# A minibinder at the surface of a GCN5-related N-acetyltransferase

The target was a GCN5-related N-acetyltransferase from Cyanophyceae.

Target sequence: MMNVRCATVDDVSLILSFIQKKSEFDRNIGAFLGVLRVSEDKIRQTLFGKIPFAYVIFVENSECEIGFALYGFRYSSFVGQPSIWLDDLYVDQDSRSQGAGLILMNCLAEIAVEYDCTHLAWTNGFHSLKSDNLMLC

Starting binder, the first template: MKIYFYDDDDDDDEDSEPVDLSEFFELAEEYQKKYGEKVVALYFIDGRAYIRLSSGTLLSLKELKKRLQ

Predicted structure:
Amino acid sequence: MMNVRCATVDDVSLILSFIQKKSEFDRNIGAFLGVLRVSEDKIRQTLFGKIPFAYVIFVENSECEIGFALYGFRYSSFVGQPSIWLDDLYVDQDSRSQGAGLILMNCLAEIAVEYDCTHLAWTNGFHSLKSDNLMLC
Amino acid sequence: MKIYFYDDDDDDDEDSEPVDLSEFFELAEEYQKKYGEKVVALYFIDGRAYIRLSSGTLLSLKELKKRLQ
């Protein structure tokens, strides 16, 4: 049975670990050629400081967290409503094909509805350079 | 987990079945695989759900199913 939970400041190391795994996946498909500049201190300051600039949710099984999503809000001034931008969605390779990516997406859609967002969006489709970890099989 | 929205159906929202978002995402992934076009957003307009294609096209669940037939 899989569940979703919100990250807290106690999860900074886990967030970094998932970002590292996502970056290695992107490197292996040619989507990331640089060096990671994120750190635990940056994550603490930017996600769990005075103003969180993004949010993280995890999907977990009975043993551990097996995936994450990193997202933020945008504002559409002509509509007067927010939207959600999905920056990262990643599921561990050993845990794919169990619907974890879909569970994360459903949770993000639920959050979007709760806050009366116009949409939930990402850069590319499933299996693309930036969001192709959504439903890795 | 299920989140429901009304399908983009013709006349009366009260007659429409709510949309199962899990089905919506599964069919969206199938669409990408079959046609190679990317699904880049999920929109909520007047209580109805649509996917957005990279071409700019919005598809309701009903329209998405038609294309996958």

All structures, and all gains, losses or ties in binding, were computed rather than measured.

## The binder's strand and the start of its helix

The first mutant carried Y43W, on the binder's strand, where Tyr43 had rested against target His119. It was predicted to bind more tightly and became the template. Trp43 covered both Thr118 and His119 of the target, and elsewhere binder Glu29 gained a hydrogen bond to the backbone of target Leu129. The broader indole ring probably buried more surface.

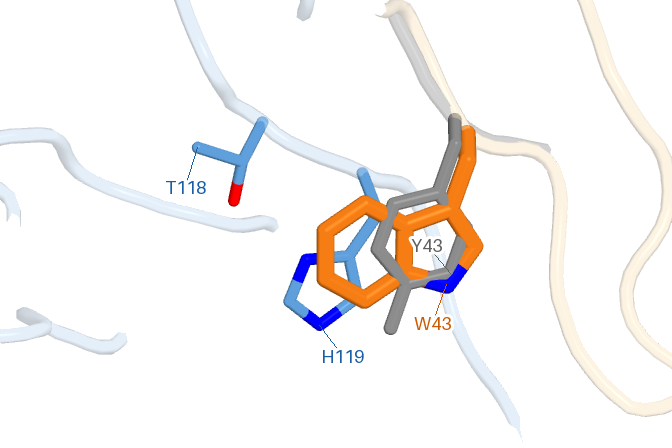
Y43W beside target Thr118 and His119, with the old side chain in gray, the new one in orange and target residues in blue. Dashes in these pictures mark polar contacts in a single prediction; a bond that most other predictions lack is treated as absent in the text.

L21H, W43T and F44K came together. Helical Leu21 had grazed target Asn106 and Ala109, Trp43 had covered Thr118 and His119, and Phe44 had nestled against target Ala112, Val113 and His119. Predicted binding was reduced, and the template stood. His21 met target Ala109 and hydrogen-bonded through its backbone to Asn106, while Thr43 bonded to the backbone of target Thr118. Lys44 kept only its main-chain bond to that residue. The new polar contacts apparently could not repay the loss of two aromatic rings.

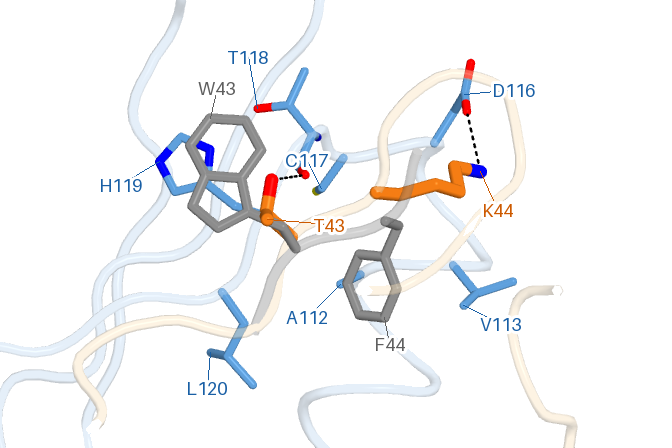
F44K and W43T with target Ala112, Val113, Thr118 and His119.

L42V shortened a strand residue whose backbone paired with that of target Leu120. The substitution was predicted to be tolerated but was not retained. Val42 preserved the pairing, as might be expected of a β-branched residue well suited to strands.

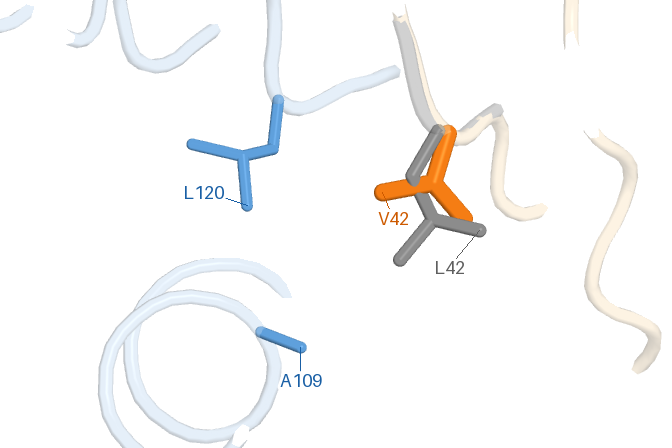
L42V near target Ala109 and Leu120.

F44Y added a hydroxyl to the ring lying against target Ala112, Val113 and His119. This mutant was predicted to bind more weakly and was set aside. Tyr44 kept the same partners and the backbone bond to target Thr118, so the contacts did not explain the loss. Possibly the hydroxyl was costly to strip of water in these largely nonpolar surroundings.

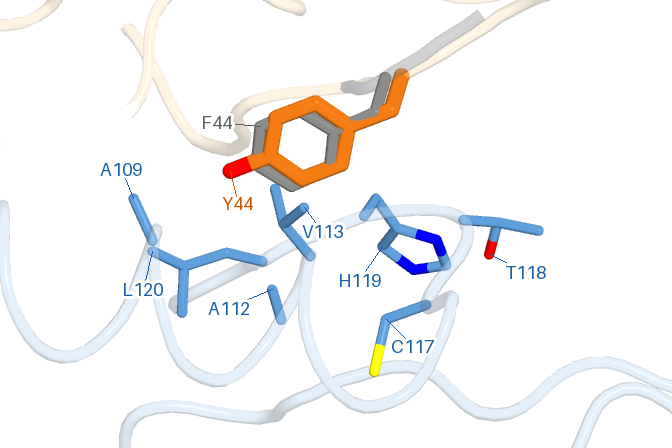
F44Y among target Ala109, Ala112, Val113 and His119.

## The helix, the connecting loop and the paired strands

The next mutant combined F25V and V39H. From the helix, Phe25 had touched target Leu102, Met105 and Phe126; from the loop, Val39 had also touched Phe126 and made a backbone hydrogen bond to target Trp122. The pair was predicted to be severely damaging and was discarded. The binder could not be placed reliably on the target, leaving no new contacts to read. Shrinking one nonpolar side chain and making another polar may have disrupted a shared hydrophobic cluster, although neither substitution was tested alone.

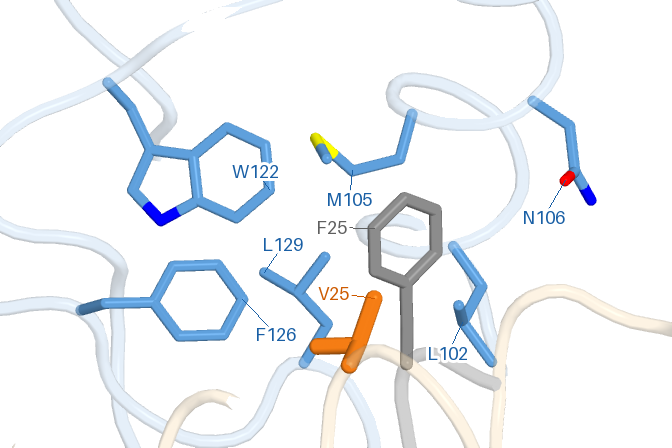
The site of F25V, with target Leu102, Met105, Trp122 and Phe126.

S22I replaced a helical serine that hydrogen-bonded to target Asn106. Predicted binding was essentially unchanged, and serine stayed. Ile22 only brushed target Leu102 and Asn106, suggesting that the serine's bond was worth little, as is common where water competes for polar groups.

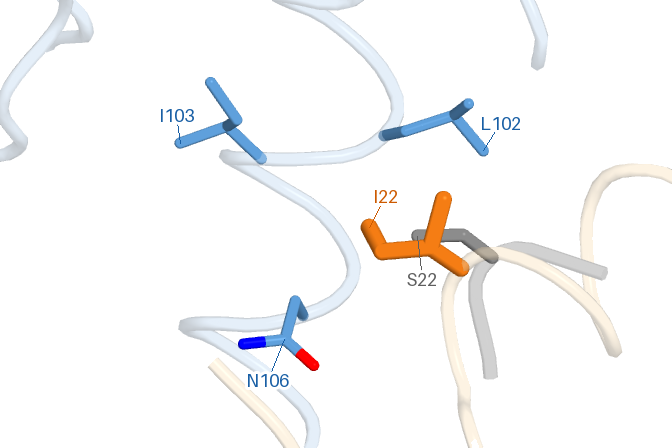
S22I next to target Leu102, Ile103 and Asn106.

V40I and L42F enlarged two strand residues, whose backbones paired with target Trp122 and Leu120, respectively. The combination was predicted to be damaging and was dropped. Both pairings survived, and Phe42 reached target Met105, Trp122 and Phe126. These added contacts did not account for the result, though the extra bulk may have been awkward to accommodate.

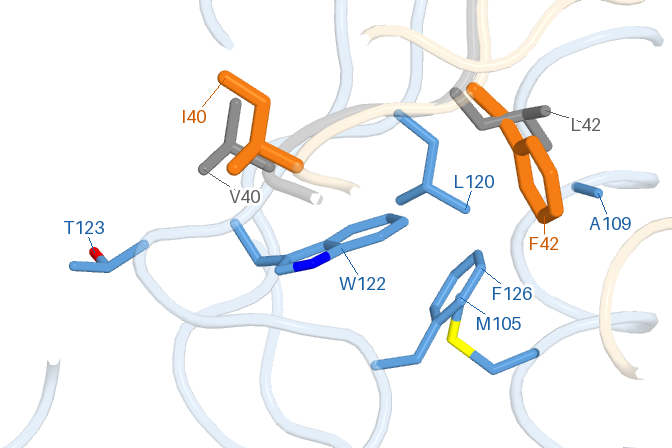
V40I and L42F with target Met105, Leu120, Trp122 and Phe126.

E29M was joined by the reversion W43Y. Helical Glu29 had leaned on target Phe126 and bonded to the Leu129 backbone, while Trp43 had spanned target Thr118 and His119. The mutant was predicted to bind about as well as the template, which was kept. Met29 gave up the hydrogen bond and lay against target Phe126 and Leu134; Tyr43 touched only His119. A gain from methionine might have offset the smaller ring, but the two effects were not separated.

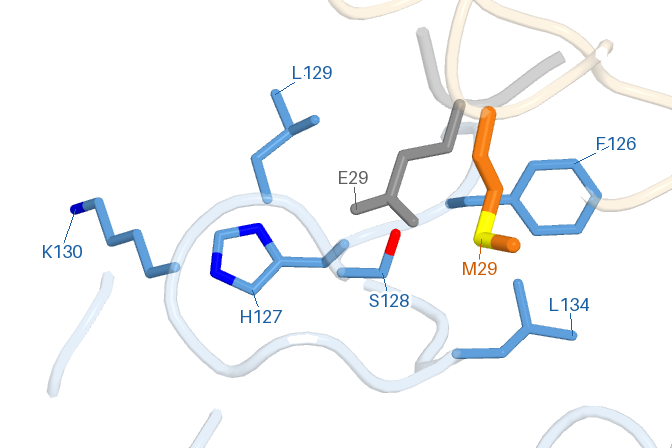
E29M beside target Phe126, Leu129 and Leu134.

In the A28F and F44R mutant, the original alanine had contacted target Phe126 from the helix, and the original phenylalanine had contacted target Ala112, Val113 and His119. Predicted binding fell, so neither substitution was adopted. Phe28 touched target Trp122 as well as Phe126, but Arg44 retained only its backbone bond. Binder Ser22 also lost its bond to target Asn106, and Glu29 lost its hold on target Phe126 and Leu129. Like lysine, arginine seemed a poor match for the nonpolar patch, although the bulk at position 28 could also have contributed.

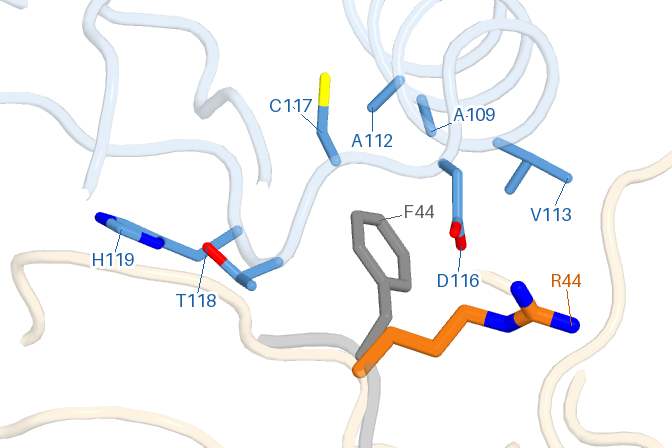
F44R with target Ala112, Val113, Thr118 and His119.

## Charged surface positions and the middle of the strand

K33E reversed the charge of a helical residue that had no lasting contact with the target. It was predicted to be tolerated, and the template remained as it was. Glu33 found no steady partner either, which probably explained the indifference to charge.

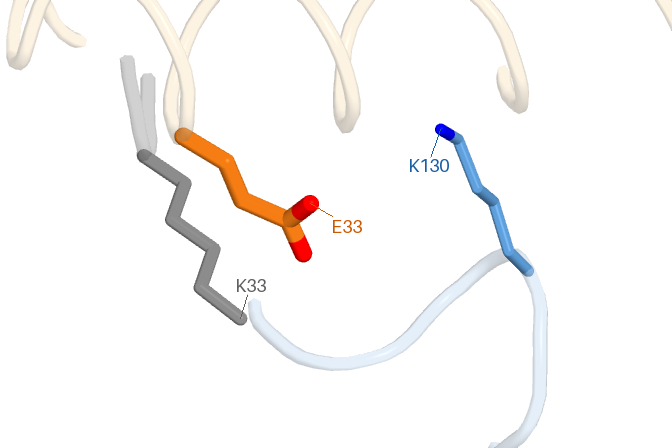
K33E and target Lys130.

K2I and E26K altered a loop lysine that skimmed target Glu110 and a helical glutamate that lay against target Leu102. Predicted binding stayed about level, and the pair was not taken forward. Ile2 remained at the fringe of Glu110, and Lys26 made no persistent contact, so neither original side chain appeared essential.

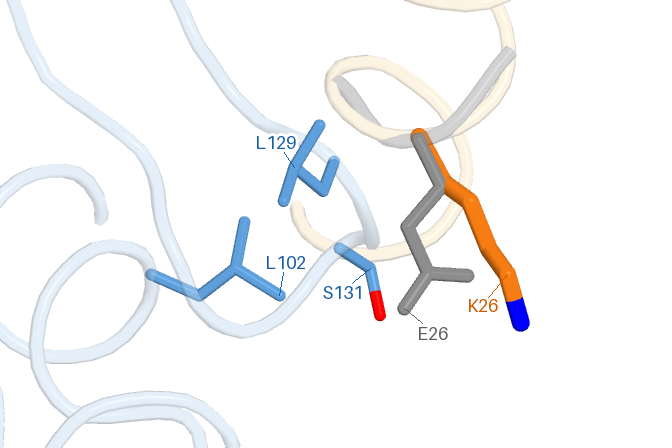
E26K with target Leu102, Leu129 and Ser131.

L42F was then made alone, at the leucine paired through its backbone with target Leu120. The mutant was predicted to bind more weakly, and leucine was retained. Phe42 kept the backbone bond but lacked the extra packing seen alongside V40I. Phenylalanine was thus unfavorable with or without those contacts, perhaps because its rigid ring fitted less easily than leucine or valine.

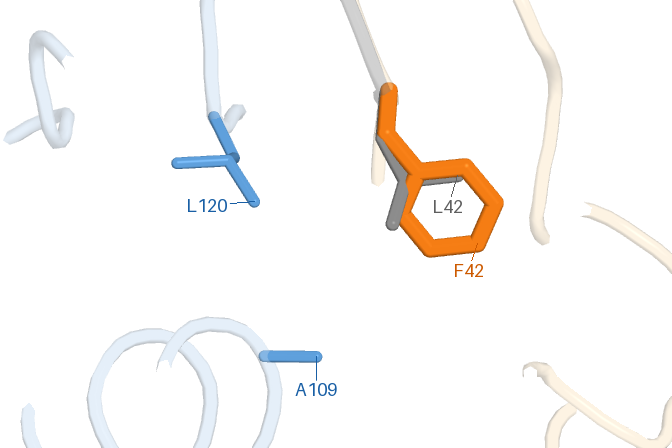
L42F near target Ala109 and Leu120.

## The helix opposite target Leu102 and Phe126

E29N shortened and neutralized the glutamate that touched target Phe126 and bonded to the Leu129 backbone. Predicted binding was unchanged, as was the template. Asn29 stayed against Phe126 without the hydrogen bond, and binder Met1 picked up a contact with target Asn106. Neither the charge nor the bond seemed necessary.

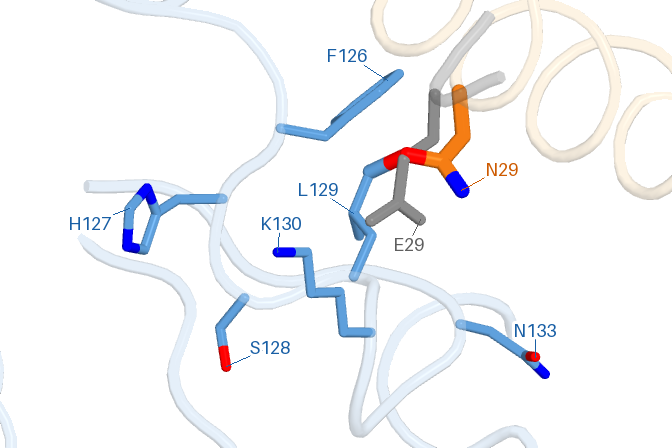
E29N alongside target Phe126, His127 and Leu129.

E26K returned, now with Q32E. Glu26 had touched target Leu102; Gln32, farther along the helix, had rested on target Gly125 and Phe126 and bonded to the latter's backbone. The pair was predicted to be advantageous and entered the template. Lys26 and Glu32 made the same contacts as their predecessors, while binder Glu29 lost its bond to target Leu129, so the contacts offered no clear explanation. The earlier neutral result with E26K hinted at a role for Glu32, perhaps as a stronger hydrogen-bond acceptor, but Q32E was never isolated.

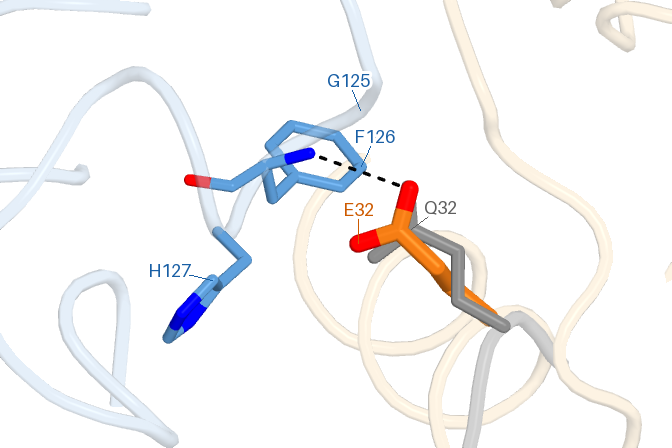
Q32E beside target Gly125, Phe126 and His127.

F25I, E29M and K38A were introduced at once. In this template, Phe25 had contacted target Leu102, Met105 and Phe126. Glu29 had touched target Phe126 and Leu134, bonding to the latter's backbone, and Lys38 in the loop had lain along target Asn124 and Gly125. Predicted binding improved, and all three were carried forward.

Ile25 sat against target Leu102, Met105 and Asn106, Met29 bridged target Leu102 and Phe126, and Ala38 scarcely reached Gly125. Binder Leu21 settled onto target Ala109 and Glu110, and Ser22 now bonded to target Asn106 through its backbone instead of its side chain. Binder Met1 and Phe5 lost contact with target Glu110 and Val113, respectively. The helix plausibly found a better nonpolar fit, with methionine covering Phe126 as position 25 withdrew from it, though no single substitution could be credited.

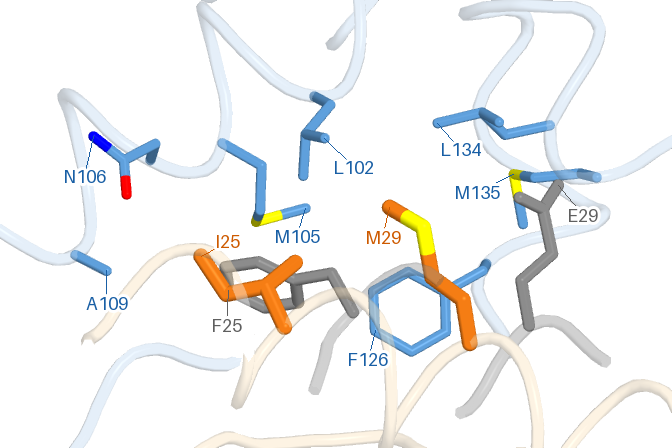
F25I and E29M with target Leu102, Met105, Asn106 and Phe126.

## The strand beyond Phe44

I45E put a charge at a strand position that had no regular target partner. The substitution was predicted to be tolerated and was not kept. Glu45 likewise made no stable contact, although binder Phe44 regained one with target His119. Position 45 probably lay too far from the target to matter much.

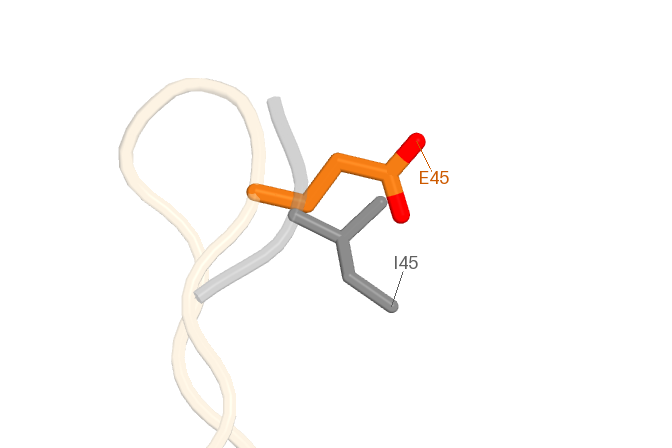
I45E, with no target residue near enough to be drawn.

## What the target favored

The best design carried F25I, E26K, E29M, Q32E, K38A and Y43W. It was predicted to bind far more tightly than the starting binder, through a confidently modelled interface.

Final sequence: MKIYFYDDDDDDDEDSEPVDLSEFIKLAMEYEKKYGEAVVALWFIDGRAYIRLSSGTLLSLKELKKRLQ

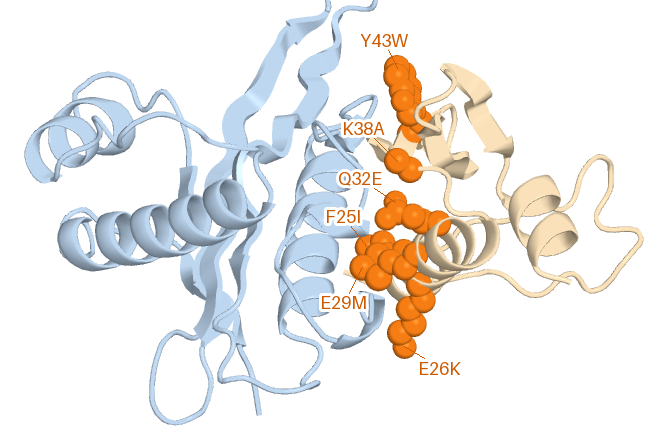
The whole final complex, with the target in pale blue, the binder in pale orange and side chains differing from the start as orange spheres.

The predictions favored a binder strand whose positions 40, 42 and 44 paired, backbone to backbone, with target Trp122, Leu120 and Thr118. On it they preferred a modest aliphatic side chain at 42, tryptophan at 43 over target Thr118 and His119, and phenylalanine at 44 against target Val113.

On the binder's helix, they favored a nonpolar face of Leu21, Ile25, Ala28 and Met29, running from target Ala109 past Met105 and Leu102 to Phe126, which binder Val39 also touched. Binder Glu32, adopted together with Lys26, finished this face with hydrogen bonds to target Phe126 and His127. Binder positions 2, 22, 33 and 45 accepted the substitutions tried.

The clearest things to avoid were phenylalanine at 42 and tyrosine at 44. On the evidence of combined substitutions only, the predictions also disfavored a positive charge at 44 and, most strongly, valine at 25 together with histidine at 39.